Mutations in a nanobody designed against a DUF6930 domain

The target was a DUF6930 domain-containing protein from the Parcubacteria group.

Target sequence: MTLLKQDNVCPLSVEVDIAPAFGFGLITDKKGQRPGVPYLLLAAENQTGFVVGQHLAYYEEMYHHLSDIMERILLESPMHLPHQFLIKQEITRRNLQPLARSLNIKIKKTSRLTAIAEARRALSRFTSRTVS

Starting nanobody, numbered sequentially along the chain: QVQLQESGGGLVQPGGSLRLSCSASGSGSGINVMGWYRQALGKQRELVANIFGFILTKYIDSVKGRFTISRDNAKNMVYLQMNSLKPEDTAVYFCNAEASNLRLSGEEYDYWGQGTQVTVSS

Structure prediction before any mutation:
């Protein structure tokens, strides 16, 4: 049944997405000024849905350092370098481009990030789980 | 199908420490939440600690500051470091994994280990 094996073979892709991290209480800790909303970067392996990295930062810090953050995630991950990043937003593509170019990783913009969606569902259940 | 195996339980005196380990094996795609639950004699199983990915953790109040959950993705391991143990921590501790890797269906499954006994007594 070799046809089933070929249907399951995909290039190694990592989905990358950044969104507000509501419900984590990761607001500023030292100033009397307005606390900012942290953003959570998730990097997930497309075929397995497994989160291979995550990072919390304020919006501007996240995007200013995005290539450095993703480089750290790739170095700390047990997986091989991906052949491509899958992303939804142009700002993500722009700020990943330096790393992708240096490592010969393609960036594909797509409207759907399946592994990220699965991870976010798990995250939603995680954050809503009560501690009685 | 995922199989979870706990280890590291035992008998300790109050104030002591134990480190529980849980290994995950099998076809475990999409496991992004793992945790520890415990069940004392005559009580219902209760959450102790959860971890999402590698850095987002939650603890019940009675263990905050004493217990630390962590995860080592290189080995599919989750750990519970238990310090300053109290008799009230005596229970069977179960490893849990929440799988949500059925992308199209959105189905979720819980996997459980067989448990490891932790006894804190003088």
């Amino acid at each position: 049944m070799t046809l089933l094996k070929q249907d399951n073979v995909c290039p190694l892709s990592v989905e990358v997405d950044i969104a507000p991290a509501f419900g984590f209480g990761l607001i500023t800790d030292k100033k009397g000024q307005r606390p900012g909303v942290p953003y959570l970067l998730l990097a997930a392996e497309n075929q397995t849905g497994f989160v291979v990295g995550q990072h919390l930062a304020y919006y501007e810090e996240m995007y200013h350092h995005l290539s450095d953050i993703m480089e750290r995630i790739l170095l700390e991950s047990p997986m091989h370098l991906p052949h491509q990043f899958l992303i939804k937003q142009e700002i993500t593509r722009r700020n990943l481009q330096p790393l992708a170019r240096s490592l010969n990783i393609k960036i594909k913009k797509t409207s759907r990030l399946t592994a990220i969606a699965e991870a976010r569902r798990a995250l939603s259940r995680f954050t809503s789980r009560t501690v009685s | 199908q995922v199989q979870l195996q706990e280890s590291g339980g035992g008998l300790v005196q109050p104030g002591g420490s134990l480190r529980l380990s849980c290994s995950a094996s099998g076809s475990g795609s999409g496991i992004n939440v793992m945790g520890w639950y415990r069940q004392a004699l005559g009580k219902q199983r209760e959450l102790v600690a959860n971890i999402f990915g590698f850095i987002l953790t939650k603890y019940i109040d009675s263990v905050k500051g004493r217990f630390t959950i962590s995860r080592d993705n290189a080995k599919n391991m989750v750990y519970l470091q238990m310090n300053s143990l109290k008799p009230e921590d005596t229970a069977v501790y179960f490893c849990n994994a929440e799988a949500s890797n059925l992308r199209l269906s959105g189905e979720e499954y819980d996997y459980w280990g067989q448990g490891t006994q932790v006894t804190v007594s003088s």

All structures and changes in binding were computed, and none was checked by experiment.

The first variant, Phe52 to Asp with Leu56 to Ile and Gly106 to Asn, was predicted to impair binding severely. It could not be placed reliably on the target. In CDR2, Phe52 had rested against the target's Leu42, Ala119, Ala122, Leu123 and Phe126, and binder Leu56 against Phe24 and Phe126. A charge in that hydrophobic patch was a plausible cause, though the three mutations were not separated.

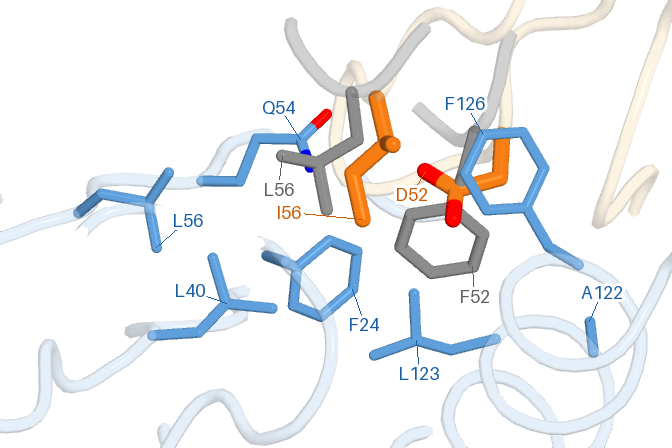
Phe52 to Asp and Leu56 to Ile, overlaid on the earlier pose near target Phe24, Leu123 and Phe126, with old side chains gray, new ones orange and target residues blue. These views use one predicted model apiece and draw its polar contacts as dashes; the text goes by what most predictions agree on, which may be fewer bonds.

Next came Ile55 to Phe, Leu102 to Pro and Arg103 to Gly. Relative to the starting design, predicted affinity was neither raised nor lowered. Phe55 in CDR2 lay along the target's Gln54, His55 and Leu56 but lacked the old backbone hydrogen bond to Gln54. In CDR3, Pro102 met target Glu118, while Gly103 gave up all of the arginine's contacts, including a salt bridge to that glutamate. Gains and losses may have cancelled, and the mutations were not kept.

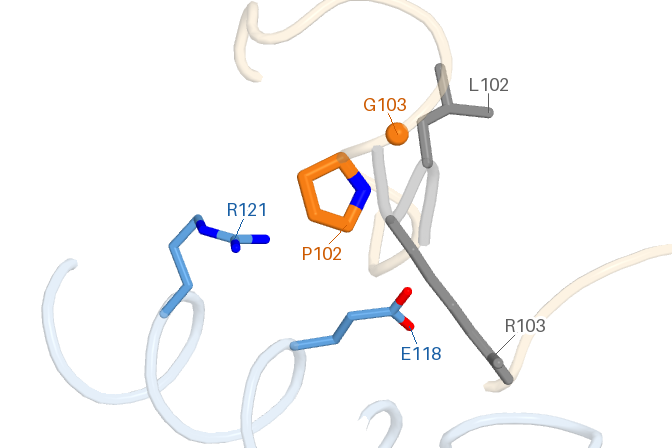
Arg103 to Gly and Leu102 to Pro near target Glu118 and Arg121, with the old binder overlaid on the new pose.

Carrying Gly106 to Ala, the modelled complex appeared about as stable as before. Neither residue at this CDR3 position made a lasting contact, so the methyl group apparently had little to offer. Gly106 stayed.

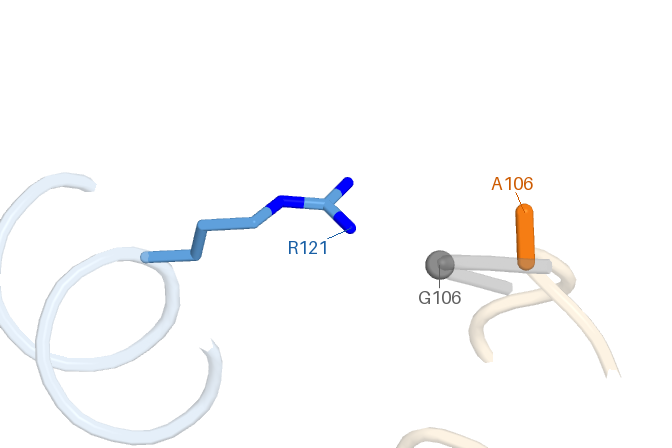
Gly106 to Ala beside target Arg121.

What Arg103 to Lys produced was essentially unaltered predicted binding. The arginine had hydrogen-bonded to the backbone of target Asn46, touched Thr114 and paired with Glu118. Lysine retained none of this, which suggested that these contacts were worth little. It was not adopted.

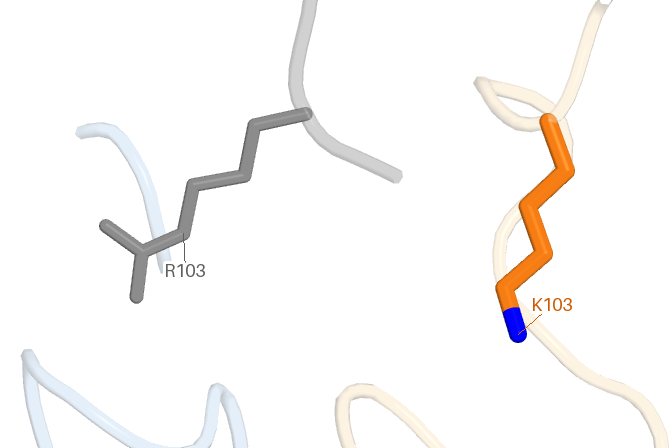
Arg103 to Lys, with the old binder overlaid on the new pose and no target residue near enough to draw.

Modelling Gly53 to Lys, Leu56 to Thr and Thr57 to Lys suggested far poorer binding. No dependable arrangement of the complex emerged. Binder Gly53 and Thr57 had only grazed the target, whereas Leu56 had leaned on its Phe24 and Phe126. Shortening that hydrophobic side chain or crowding CDR2 with lysines could each have been responsible. The starting design remained the best.

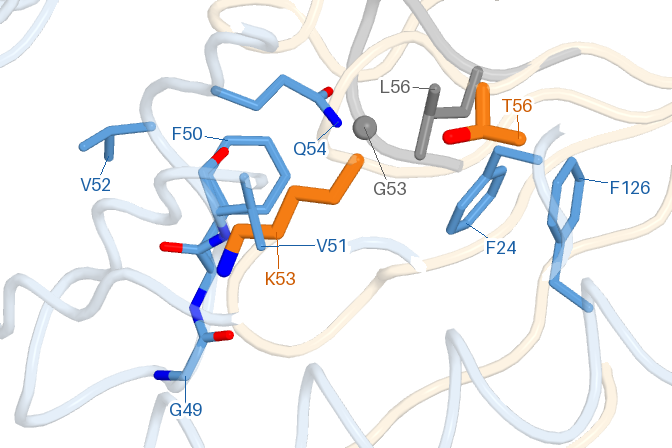
Leu56 to Thr and Gly53 to Lys, overlaid on the earlier pose near target Phe24, Gln54 and Phe126.

The variant with Asn50 to Ile, Leu102 to Val and Leu104 to Asp gained predicted affinity. Asn50 in CDR2 had touched target Phe126, and isoleucine reached Arg129 as well. Val102 and Asp104 made no persistent contact, and binder Arg103 lost its salt bridge to Glu118. A nonpolar neighbour for the Phe126 ring was a reasonable explanation, but no variant isolated it. All three mutations were carried forward as the best design so far.

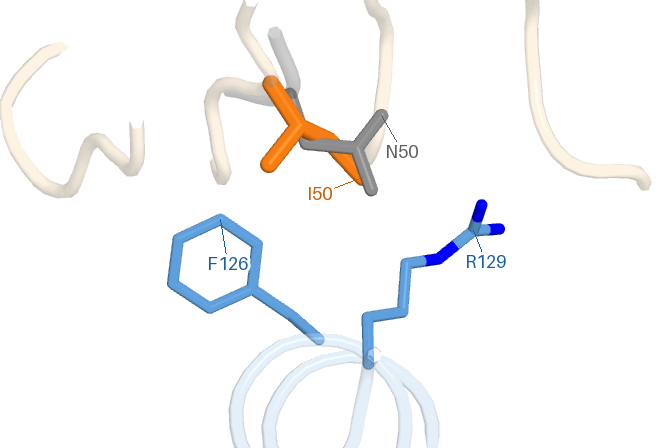
Asn50 to Ile beside target Phe126 and Arg129.

The combination of Ile51 to Arg, Phe52 to Leu and Tyr59 to Phe weakened predicted binding sharply. The binder's position became uncertain. Of these CDR2 residues, only Phe52 had been substantially engaged, covering the hydrophobic patch and forming a backbone hydrogen bond with target Gln54. Leucine may have filled the patch poorly, or Arg51 may have disturbed the loop. The variant was dropped.

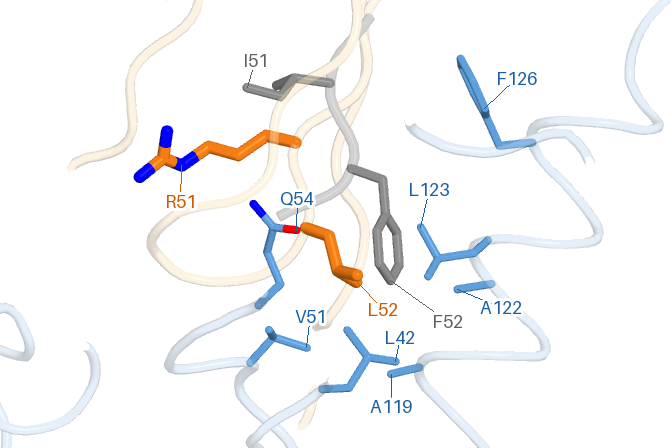
Phe52 to Leu and Ile51 to Arg near target Leu42, Leu123 and Phe126.

With Phe54 to Tyr, computed affinity was lower than in the best design so far. Both rings at this CDR2 position contacted target Val52, and both residues kept a backbone hydrogen bond to Gln54. Binder Arg103 even gained a hydrogen bond to the backbone of target Gln47. The contacts did not explain the decline, and Phe54 was retained.

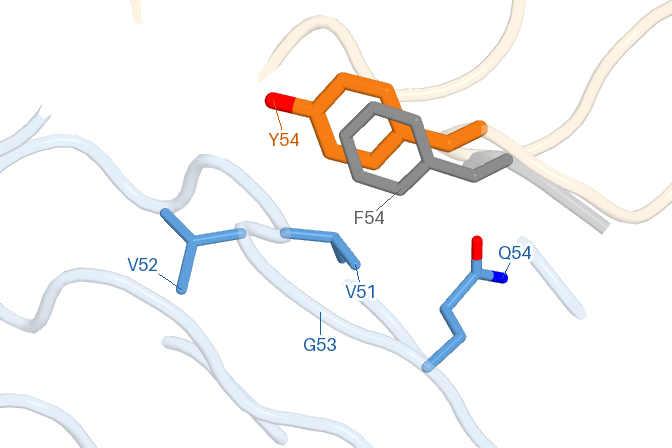
Phe54 to Tyr beside target Val51, Val52 and Gln54.

Carrying Asn32 to Gly, the complex appeared far less stable in the model. Asn32 in CDR1 had hydrogen-bonded to the backbone of target Gly49 and Val51 and rested against Val51. Glycine made no lasting contact. As the only mutation, it pointed to the asparagine's amide as an important anchor on this target loop, so Asn32 stayed.

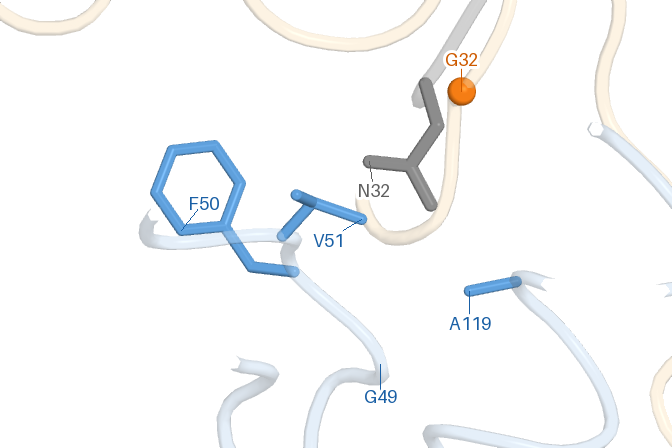
Asn32 to Gly near target Gly49, Phe50 and Val51.

What Ile55 to Val gave was weaker predicted binding. Valine still touched target Gln54 but no longer reached target Leu56. The backbone hydrogen bonds from binder residues 54 and 55 to Gln54 also disappeared, as did the side-on contact of Phe52 with it. Removing one carbon seemed to loosen CDR2 from the target strand, and Ile55 was kept.

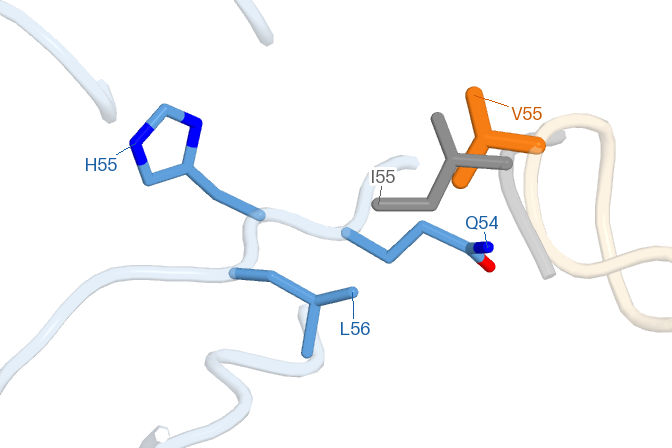
Ile55 to Val against target Gln54, His55 and Leu56.

Modelling Asn101 to Asp suggested unchanged binding. The CDR3 asparagine had only brushed target Glu118, and aspartate made no consistent contact. Neighbouring Ser100 picked up a hydrogen bond to Glu118 without evident benefit. The mutation was set aside.

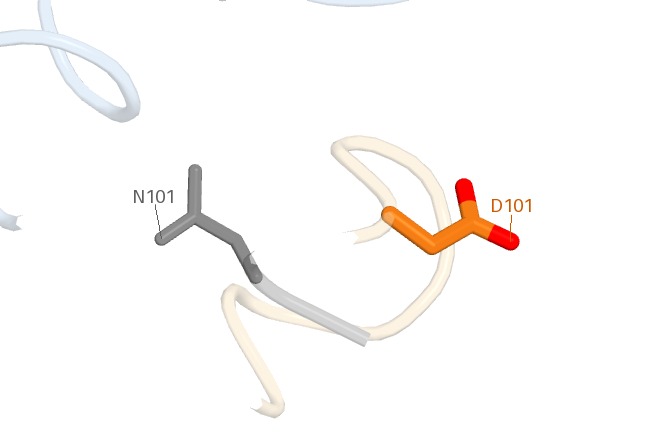
Asn101 to Asp, with the old binder overlaid on the new pose and no target residue near enough to draw.

The Ile55 to Gly variant lost a great deal of predicted affinity. No trustworthy model of the complex was obtained. Glycine removed the side chain that had lain against target Gln54 and Leu56, and probably made the loop more flexible. Together with the valine result, this suggested that position 55 needed hydrophobic bulk, and isoleucine again stayed.

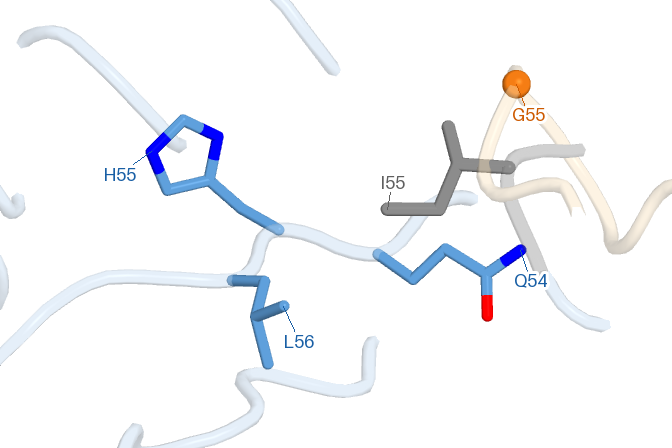
Ile55 to Gly near target Gln54, His55 and Leu56.

Phe52 to Tyr, made with Thr57 to Asp and Lys58 to Arg, greatly impaired predicted binding. The binder could not be positioned with any certainty. Lys58 in CDR2 had hydrogen-bonded to the backbone of target Phe126, Thr127 and Arg129, at the end of a helix. The broader tip of arginine might not have fitted there, and a hydroxyl might not have suited the hydrophobic patch under Phe52. The effects could not be separated, and none of the mutations was kept.

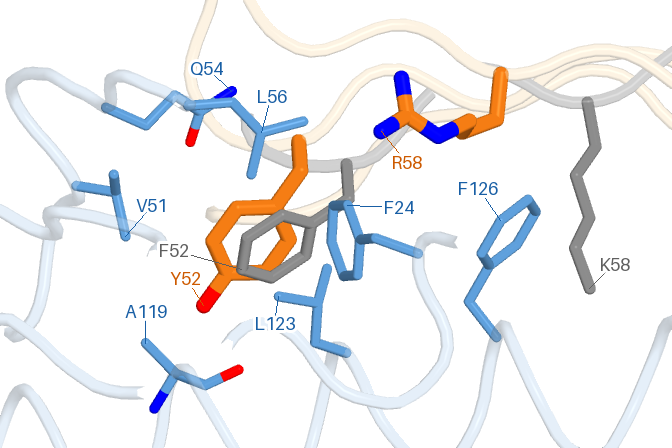
Phe52 to Tyr and Lys58 to Arg near target Phe24, Leu123 and Phe126.

Next was Gly30 to Ala. Relative to the best design so far, predicted affinity was raised. The CDR1 glycine had only skimmed target Thr48 and Phe50, whereas alanine settled against Gly49 and Phe50. Elsewhere, binder Ile55 reached His55 and Ser100 hydrogen-bonded to Glu118. The methyl group probably filled a small gap and may have steadied the loop. Ala30 was carried forward.

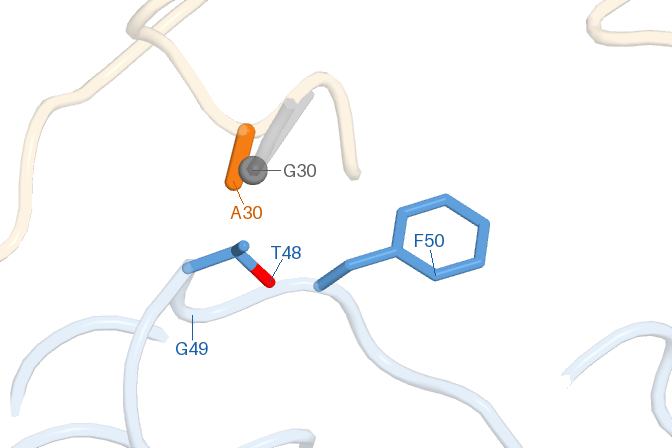
Gly30 to Ala beside target Thr48, Gly49 and Phe50.

Carrying Glu108 to Leu, the modelled complex appeared about as stable as the best design so far. This CDR3 position traded a salt bridge with target Arg125 for contacts with Arg121 and Ala122. Binder Asp110 formed salt bridges with Arg125 and Arg129, perhaps compensating, while Ser100 and Val102 lost contacts. Glu108 was retained.

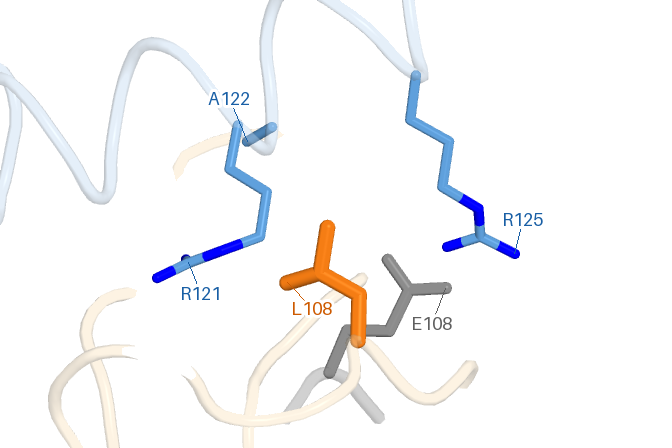
Glu108 to Leu near target Arg121, Ala122 and Arg125.

What Val33 to Ile produced was tighter predicted binding. In the best design so far, this CDR1 valine had only lightly met target Ala122, Phe126 and Arg129. Isoleucine sat firmly against Ala122 and Phe126, and binder Asp110 gained a salt bridge with Arg129. The extra carbon appeared to close a gap against the helix, and the mutation was kept.

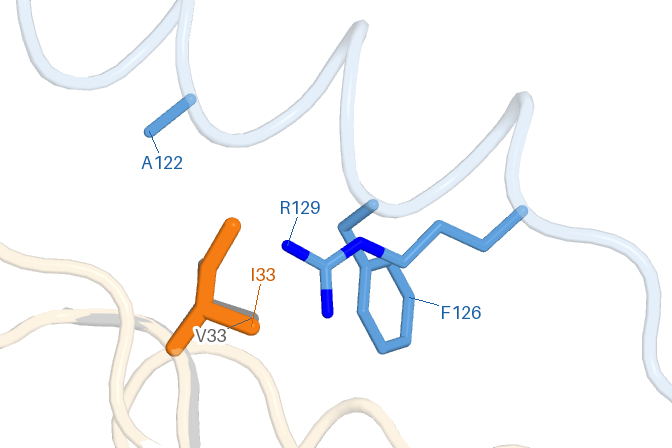
Val33 to Ile beside target Ala122, Phe126 and Arg129.

The best design overall combined Gly30 to Ala, Val33 to Ile, Asn50 to Ile, Leu102 to Val and Leu104 to Asp. It was predicted to bind far better than the starting nanobody, with a confidently modelled interface.

Final sequence: QVQLQESGGGLVQPGGSLRLSCSASGSGSAINIMGWYRQALGKQRELVAIIFGFILTKYIDSVKGRFTISRDNAKNMVYLQMNSLKPEDTAVYFCNAEASNVRDSGEEYDYWGQGTQVTVSS

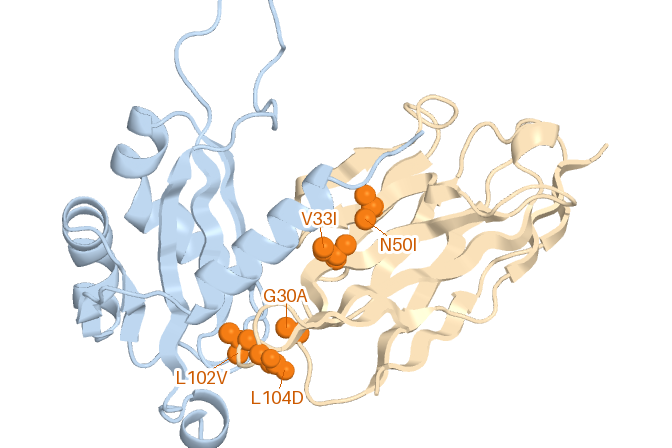
The final complex, with the target pale blue, the binder pale orange and side chains that differ from the start as orange spheres.

The predictions favored a hydrophobic surface around the target's Phe126, supplied by binder Ile33, Ile50, Phe52 and Leu56, with Lys58 hydrogen-bonding to the backbone at the helix end. Every variant that altered binder position 52, 56 or 58 fared far worse, though always alongside other mutations. Along the target strand at Gln54, the models favored backbone hydrogen bonds, phenylalanine over tyrosine at binder position 54, and a large hydrophobic side chain at 55. At the target loop from Gly49 to Val51, they favored a small methyl group at binder position 30 and the amide of Asn32.

Acidic CDR3 residues complemented the target's Arg125 and Arg129, but single mutations at binder positions 101, 103, 106 and 108 made little predicted difference. The changes to avoid were removing the side chain of Asn32, shrinking Ile55, adding a hydroxyl to Phe54 and, less certainly, introducing new charges into CDR2.